Shaping a minibinder against Cytolysin Src-1-like

A surface rich in tyrosine poses a double problem: its rings offer nonpolar contact, while its hydroxyl groups need hydrogen-bond partners once water is pushed aside. This site on Cytolysin Src-1-like, from Clupeocephala, mixes several tyrosines with a tryptophan, a methionine and charged side chains, and much of it lies in loops.

Target sequence: MSESAEALSANLTSRRNVTIEITNLTNNYCLLDPKVYLESGCTHSPPQPTVRPLKTEVCNFTKTSAKACGAVGVLTYDLFERKSNAAKETVAIMFSVPYDFSMYKNWMAAGIFSLGKECNEALYKEMYYNKEQKGFVRQEANGGGMTYEGASLDVKLTMSPMGRAIMKVELWDKVFSPGMHQSY

Starting minibinder, 92 residues: MYLVFRILREFAEKAKERFEEELEELKKKGKIKDYHAIIEPDEEDPDYVILVFTIMFPDEPPFEPVKTVEITPTNRVFTKEEVKEIIKKYLN

The two are predicted to dock like this:
């Protein structure tokens, strides 16, 4: 049984960190080949190499000691589709736990990009700063939910608004309504 | 923006007050939107602290800036004129 995000978060001592719980609720996708770009902070518990269907995996990132910085970055996984035996897309999760909470708030973002999208500074800046949100959605983390509705699957996020943040990510297969299919 | 000083512990509170006086005047004039100061221990030398000012500009989006300006260690409280010069230099 995997540890919960809350249990793993208890091992962190910094005032700025994020623990990310990823639950793969799809039947058709395996998350592979994690990559991390950190604008600030460092990896404490690294992402698991895979997130298989119906599994939950946890990782976390923490601020760099003795610096005026937070825990801020992007985590990506390639989306390996079992039905086609191929990966064609990359899911990206952006997290921002800032240093100065009196002035700034936590932010989260999720998106799906073409395979080969690099997990780098440019992706971080795209997901955190770009006014145009093409291929992703961005929201202030206030404990409420956010959904990126992709072509192949949906990504649902919540993130606490605290310095010791918990982010929960769920991936869902697209849901088809029988009524929608009847509209020919 | 973050403006960061590594300063002797005994001078930190007065330096903080001197900078806040000037930043408050800039806020009243609309030159900055808001500011906040934090003092934290220096992990390497207990005689020093890290004094951090967060400075938010009027049309800035509500995102944490990547810009951080670090000032070399100081062993005195800056004069009001020096504070104005530092602010002018780094807020442009």
């Amino acid at each position: 049984m995997s540890e919960s995000a809350e249990a793993l978060s208890a091992n962190l001592t910094s005032r700025r960190n994020v623990t990310i719980e990823i639950t793969n609720l799809t039947n058709n996708y395996c998350l592979l080949d994690p990559k991390v770009y950190l604008e600030s902070g460092c990896t404490h518990s690294p992402p698991q190499p895979t997130v298989r269907p119906l599994k939950t995996e946890v990782c976390n990132f923490t601020k760099t000691s003795a610096k005026a910085c937070g825990a801020v970055g992007v985590l990506t996984y390639d989306l390996f589709e079992r039905k086609s035996n191929a990966a064609k897309e990359t899911v990206a999760i952006m997290f921002s736990v800032p240093y100065d909470f009196s002035m700034y708030k936590n932010w989260m973002a999720a998106g799906i990009f073409s395979l080969g999208k690099e997990c780098n500074e440019a992706l971080y800046k795209e997901m955190y700063y770009n006014k145009e949100q093409k291929g992703f959605v961005r929201q202030e983390a206030n404990g409420g939910g956010m959904t990126y509705e992709g072509a192949s699957l949906d990504v649902k996020l919540t993130m606490s608004p605290m310095g010791r943040a918990i982010m929960k990510v769920e991936l869902w297969d697209k849901v088809f309504s029988p009524g929608m299919h009847q509209s020919y | 923006m973050y403006l960061v000083f590594r300063i002797l512990r005994e001078f930190a509170e007065k330096a903080k007050e001197r900078f806040e006086e000037e930043l408050e005047e800039l806020k009243k004039k609309g030159k900055i939107k808001d500011y906040h100061a934090i003092i934290e221990p220096d992990e390497e030398d207990p005689d020093y602290v890290i004094l951090v000012f967060t400075i938010m500009f009027p049309d800035e989006p509500p995102f944490e800036p990547v810009k951080t300006v670090e000032i070399t260690p100081t062993n005195r409280v800056f004069t009001k004129e020096e504070v104005k010069e530092i602010i002018k230099k780094y807020l442009n």

All structures here were computed, and every binding outcome is a prediction drawn from them rather than a measurement. Each step applied a few mutations together to the best design so far.

Step 1 made Y2->M, E43->I and P62->F. Binder Y2 had rested against target Y99, D100 and Y104 and hydrogen-bonded to the D100 backbone. Binder E43 had hydrogen-bonded to target S65, while P62 only grazed the target. When these mutations were modeled, the complex was greatly destabilized. No reliable binding arrangement emerged, possibly because methionine and isoleucine could not replace the lost hydrogen bonds.

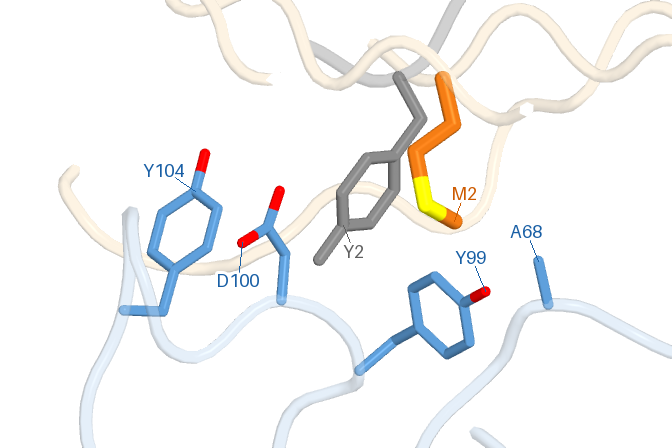
Binder Y2->M near target Y99, D100 and Y104, with the old side chain gray, the new one orange and target residues blue. Throughout, dashed lines are the polar contacts of just the one model drawn; some don't hold up in repeat predictions, and the text doesn't count them.

Step 2 made E40->M, F63->M and E64->M. Binder E40 had hydrogen-bonded to target Y99, and F63 had lain against target W107, Y128, Y129 and R138. Binder E64 had touched target P98 and Y104, hydrogen-bonding to the target's Y99 backbone and, through its own backbone, to target Y128 and Y129. The mutations weakened predicted binding sharply. The binder could not be placed with confidence, suggesting that methionine was a poor substitute for the carboxylates, the ring, or both.

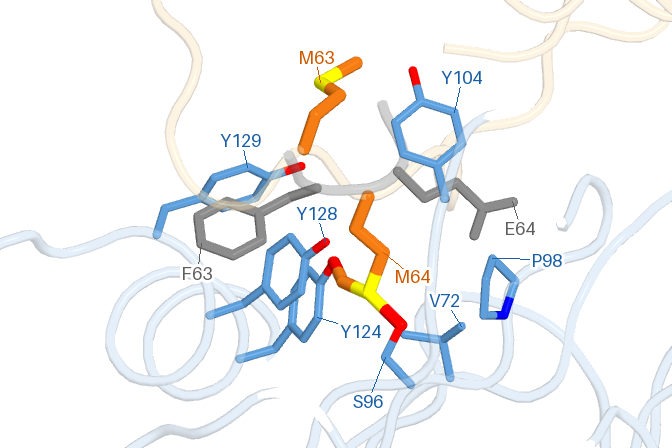
Binder E64->M and F63->M near target P98, Y104, Y128 and Y129.

Step 3 made E43->N and V52->L. Binder E43 had reached target S65 and A66, and V52, on the third strand, had touched target A68 and Y99. The modeled complex was likely looser than with the starting design. Leucine kept valine's partners, but asparagine barely reached the target, probably being too short to hold the hydrogen bond.

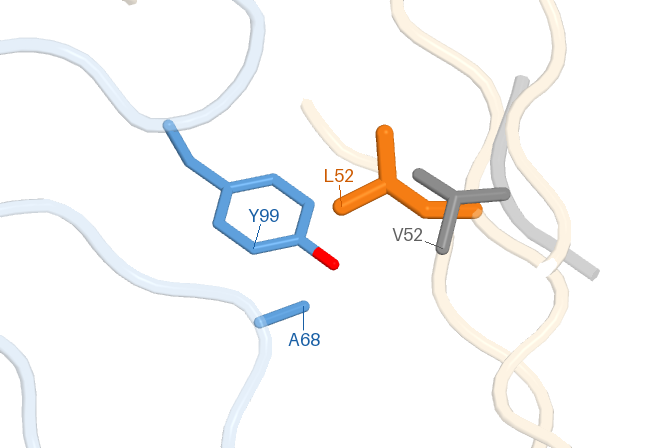
Binder V52->L near target A68 and Y99.

Step 4 made Y2->I, H36->M and I38->E on the first two strands. All three old residues had touched target D100, and H36 had hydrogen-bonded to target D100 and S102. The computed verdict on binding was much worse, with no dependable placement. Removing an aspartate's hydrogen-bond partners while setting another negative charge beside it may have been costly.

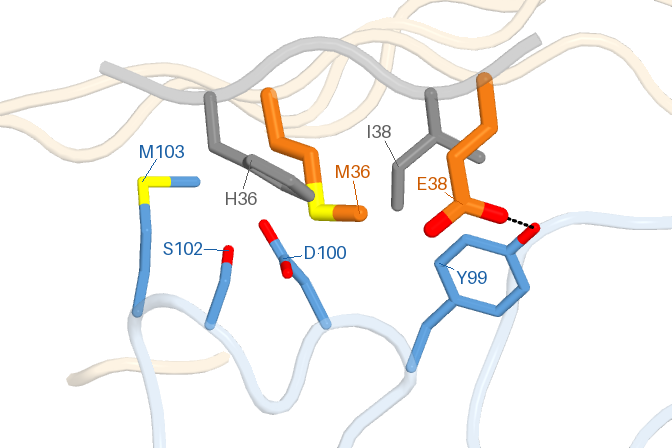
Binder H36->M and I38->E near target Y99, D100, S102 and M103.

Step 5 made Y2->I and E64->Q, replacing side chains that had hydrogen-bonded to the target backbone at D100 and Y99, respectively. When the pair was modeled, the complex was destabilized. Its geometry was uncertain, but isoleucine lacks tyrosine's hydroxyl, and neutral glutamine may accept a backbone hydrogen bond less strongly than glutamate.

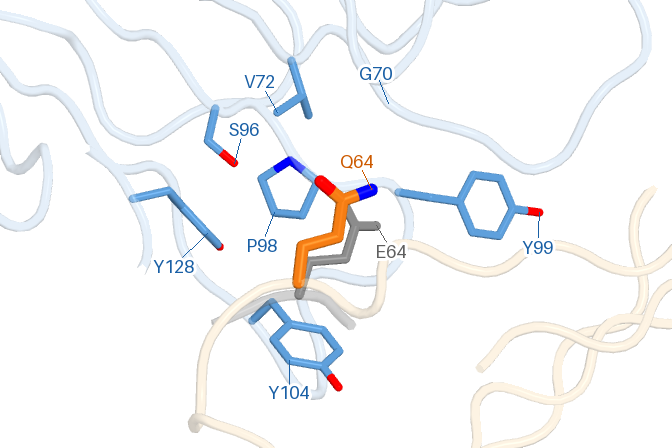
Binder E64->Q near target P98, Y99, Y104 and Y128.

Step 6 made Y2->M and I38->L. Binder Y2 had spanned target Y99, D100 and Y104, and I38 had leaned on target D100. The mutations weakened predicted binding. Methionine kept only target Y99, and leucine hardly made contact. Binder P61 gained target Y129, but E43 lost its bond to target S65 and V52 left target A68. Thinner contact along the strands probably outweighed the gain.

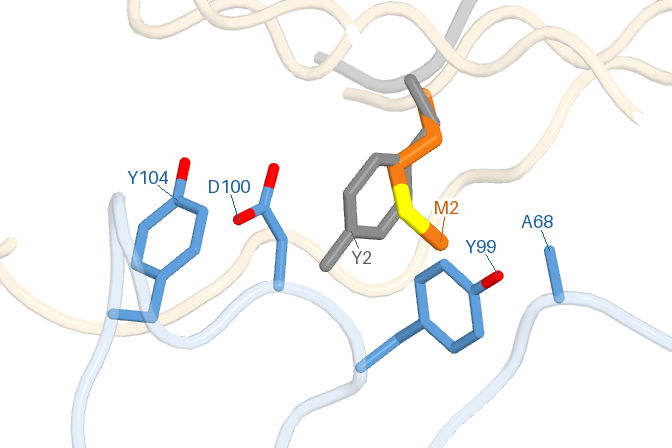
Binder Y2->M near target A68, Y99, D100 and Y104.

Step 7 made I50->L and V66->S. Binder I50, on the third strand, had no consistent partner, while loop residue V66 had rested on target Y129. The modeled complex was likely tighter than with the starting design, and this became the best design so far. Leucine reached target K67, while serine only brushed target E39 and Y129. Leucine's different branching may have suited the lysine's hydrocarbon stem, though either mutation could have been responsible.

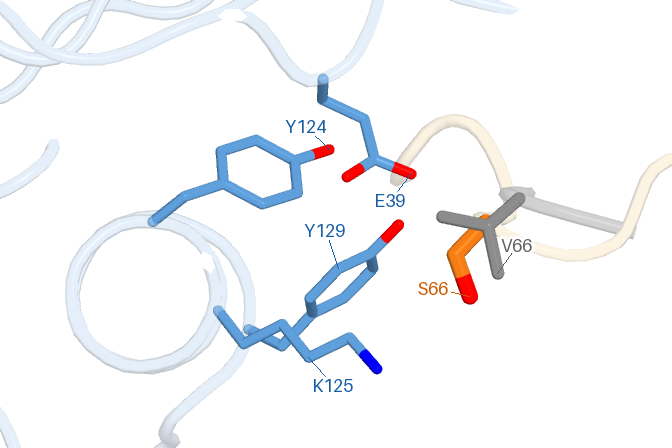
Binder V66->S near target E39 and Y129.

Step 8 made M56->S and E64->L. Binder M56, on the third strand, had covered target M103 and Y104, and E64 had hydrogen-bonded to target Y99, Y128 and Y129. The predicted verdict was much worse binding. Serine scarcely reached target M103. Leucine fitted against target V72, P98 and Y104 but kept only the backbone bond to target Y129, so its nonpolar contact apparently did not repay the losses.

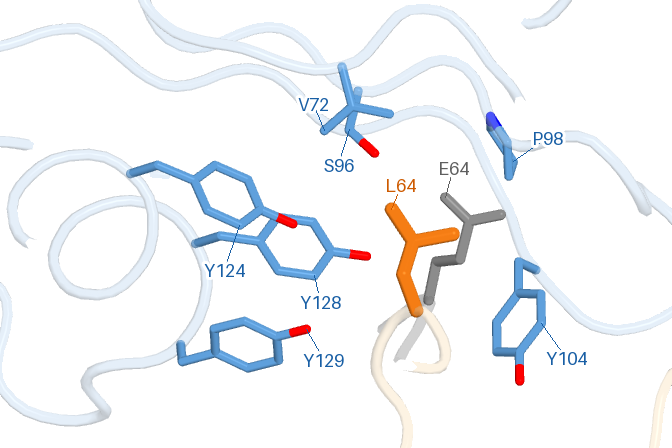
Binder E64->L near target V72, P98, Y104 and Y129.

Step 9 made Y35->K, L50->F and E64->P. Binder Y35 had grazed target M103, L50 had touched target K67, and E64 had held its hydrogen bonds to the target tyrosines. Modeling the mutations destabilized the complex. Lysine stayed peripheral, phenylalanine shifted to target A66, and proline met target P98, Y104 and Y128 without hydrogen bonds. That loss perhaps outweighed gains elsewhere, including a salt bridge between binder E70 and target K67.

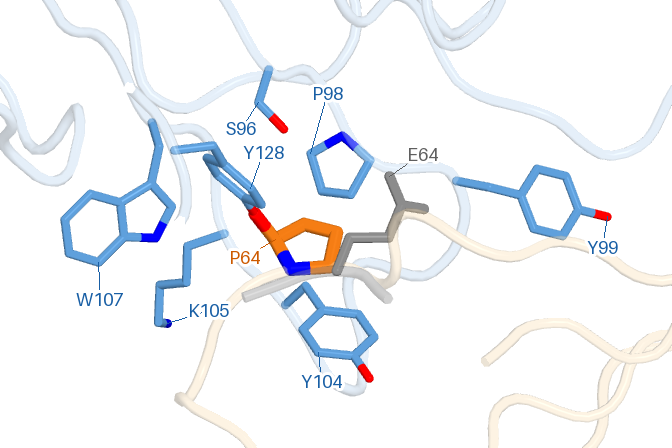
Binder E64->P near target P98, Y99, Y104 and Y128.

Step 10 made E64->I and S66->R. Binder E64 had bonded to the target's Y99 backbone, while S66 had skimmed target E39 and Y129. The pair greatly weakened predicted binding. Isoleucine touched target V72 and P98 and kept the backbone bonds to target Y128 and Y129, and arginine lay against target Y129. The bond to target Y99 was gone, a plausible cause, although binder L50 also lost target K67.

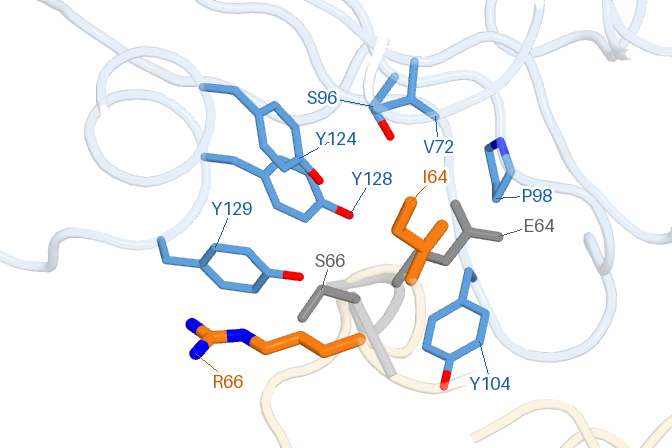
Binder E64->I and S66->R near target V72, P98, Y128 and Y129.

Step 11 made V52->W and F63->I. Binder V52 had sat against target A68 and Y99, and F63 against target W107, Y128 and Y129. The complex was predicted to be far looser than with the best design so far, and no trustworthy arrangement was found. Tryptophan may have overfilled valine's space, or isoleucine may have reached too little of the aromatic patch.

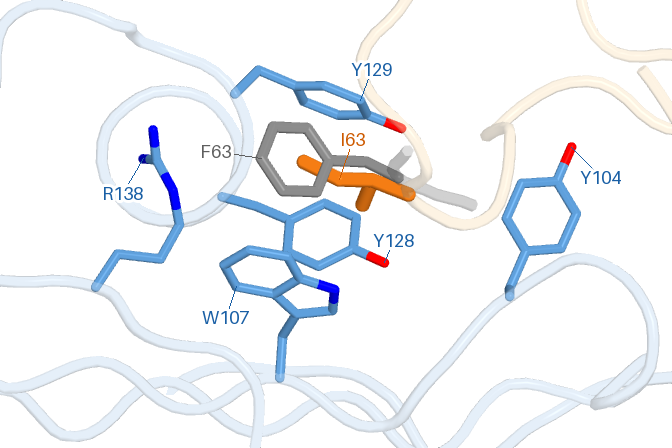
Binder F63->I near target W107, Y128 and Y129.

Step 12 made L50->Q and E64->W. Binder L50 had touched target K67, and E64 had made its hydrogen bonds while tucked against target P98 and Y104. The computed verdict was a large loss in binding. Glutamine merely brushed target A66, and tryptophan only skimmed target Y104, Y128 and Y129. Binder Y2 gained a bond to the target's Y99 backbone, but the bulky new ring seemingly could not fit where glutamate had.

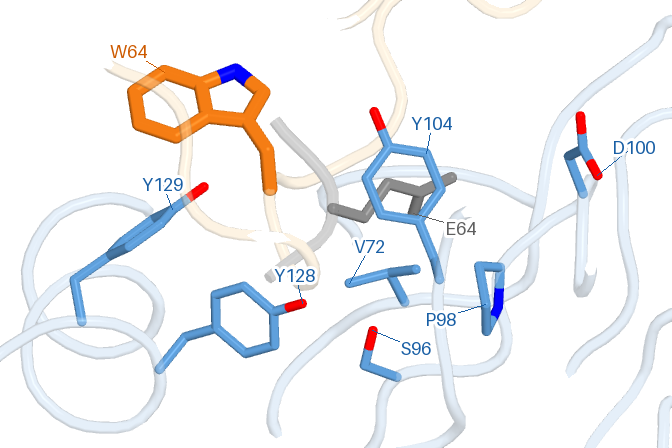
Binder E64->W near target P98, Y104, Y128 and Y129.

Step 13 made M56->V and T68->V. Binder M56 had touched target M103 and Y104, while T68, on the fourth strand, had no lasting contact. When the pair was modeled, the complex was stabilized, and both mutations were carried forward. Binder V56 kept only target M103, and V68 gained no partner, so the contacts did not explain the result. Valine favors strands and may have steadied the binder's sheet.

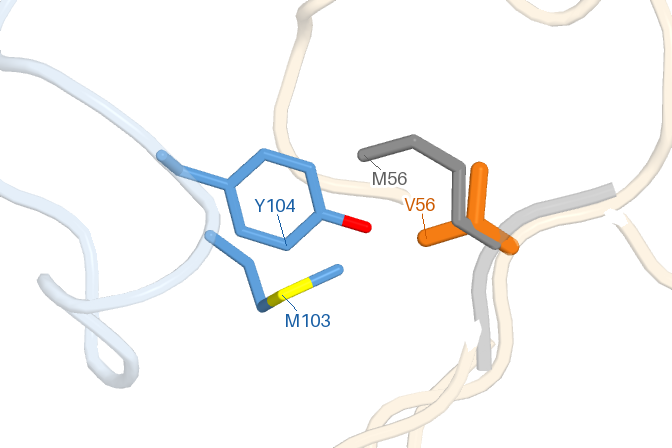
Binder M56->V near target M103 and Y104.

Step 14 made the loop mutations E44->F and S66->Y. In the best design so far, binder E44 touched target A66, and the S66 backbone hydrogen-bonded to target Y129. The mutations weakened predicted binding. Both interactions survived, and tyrosine added packing against target K125 and Y129, so the contacts offered no clear reason for the decline.

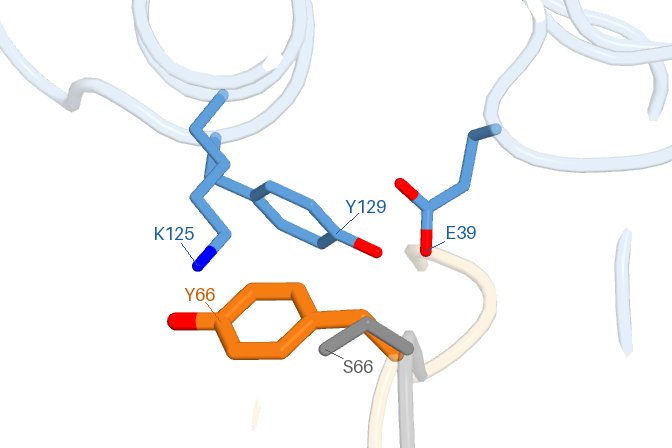
Binder S66->Y near target E39, K125 and Y129.

Step 15 made V52->L and P62->W. Binder V52 had met target A68 and Y99, and P62 had grazed target Y104 and W107. The modeled complex was likely much looser than with the best design so far. Leucine kept target Y99 but ceded target A68 to binder V4, tryptophan barely reached target Y104, and binder F63 lost target R138. Extra bulk at either position may have shifted the fit.

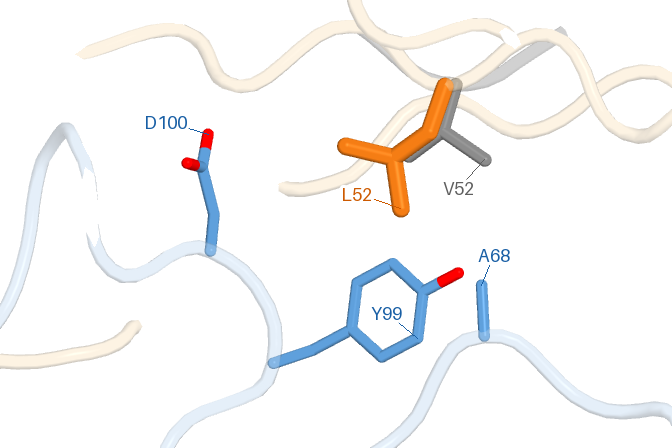
Binder V52->L near target A68, Y99 and D100.

Step 16 made E44->D and F63->R. Binder E44 had touched target A66, and F63 had covered target W107, Y128, Y129 and R138. The predicted verdict was roughly steady binding, and the pair was not kept. Aspartate nearly lost contact, and binder E43 lost its bond to target S65. Arginine lay against target W107, Y128 and R138 and hydrogen-bonded to the Y128 backbone. Its flat, positive head suits aromatic rings, which perhaps offset those losses and the nearby positive charge of target R138.

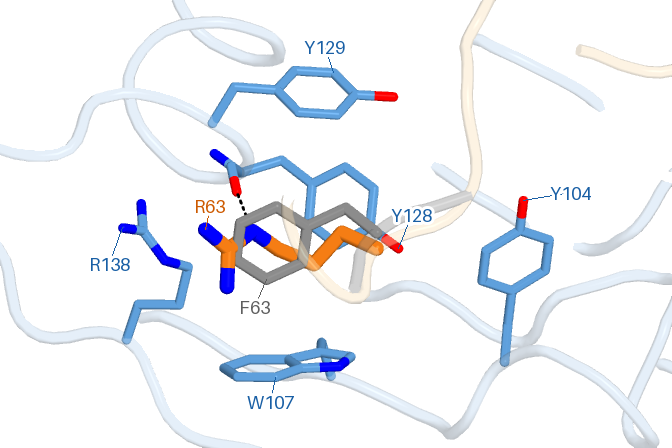
Binder F63->R near target W107, Y128, Y129 and R138.

Step 17 made P62->D, F63->R and V77->L. Binder P62 had brushed target Y104 and W107, F63 had covered the aromatic patch beside target R138, and loop residue V77 had no regular partner. When the mutations were modeled, the complex was stabilized, and all were kept. Arginine touched target W107, Y128 and Y129 and again bonded to the Y128 backbone. Binder D62 stayed marginal, L77 gained no partner, and Y2 lost target Y104. Aspartate may have tempered the repulsion between the arginines, but no mutation could be credited alone.

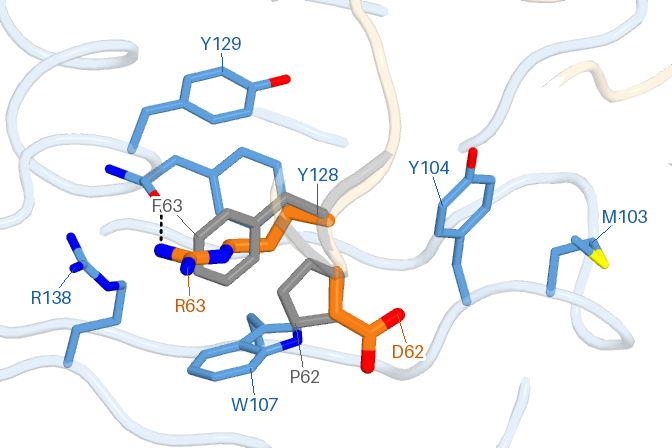
Binder F63->R and P62->D near target Y104, W107, Y128, Y129 and R138.

That design was the best overall and was predicted to bind far better than the start. It carried I50->L, M56->V, P62->D, F63->R, V66->S, T68->V and V77->L.

Final sequence: MYLVFRILREFAEKAKERFEEELEELKKKGKIKDYHAIIEPDEEDPDYVLLVFTIVFPDEPDREPSKVVEITPTNRLFTKEEVKEIIKKYLN

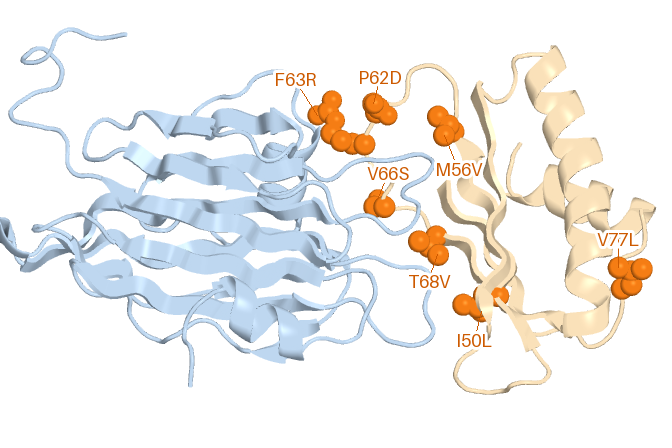
The final complex, with the target pale blue, the binder pale orange and side chains that differ from the start as orange spheres.

Because mutations always came in groups, the preferences of single positions remain inferences. The predictions favored a binder sheet that met the target loop around Y99 and D100 with hydrogen-bonding side chains: tyrosine at 2, histidine at 36, glutamate at 40 and threonine at 54. Binder E43 extended that network to target S65. Compact nonpolar residues filled in around it, with binder I38 and V52 against target Y99 and binder V56 against target M103.

In the binder loop facing the aromatic patch, the predictions favored glutamate at 64, which bonded through both side chain and backbone; every design that replaced it fared worse. Position 63 suited a side chain with a flat face, either phenylalanine or arginine, and the best design combined arginine there with D62 and L77. What the predictions disfavored was trading the interface's hydrogen bonds for nonpolar contact, enlarging binder position 52, or introducing large aromatic rings at binder positions such as 62 and 66.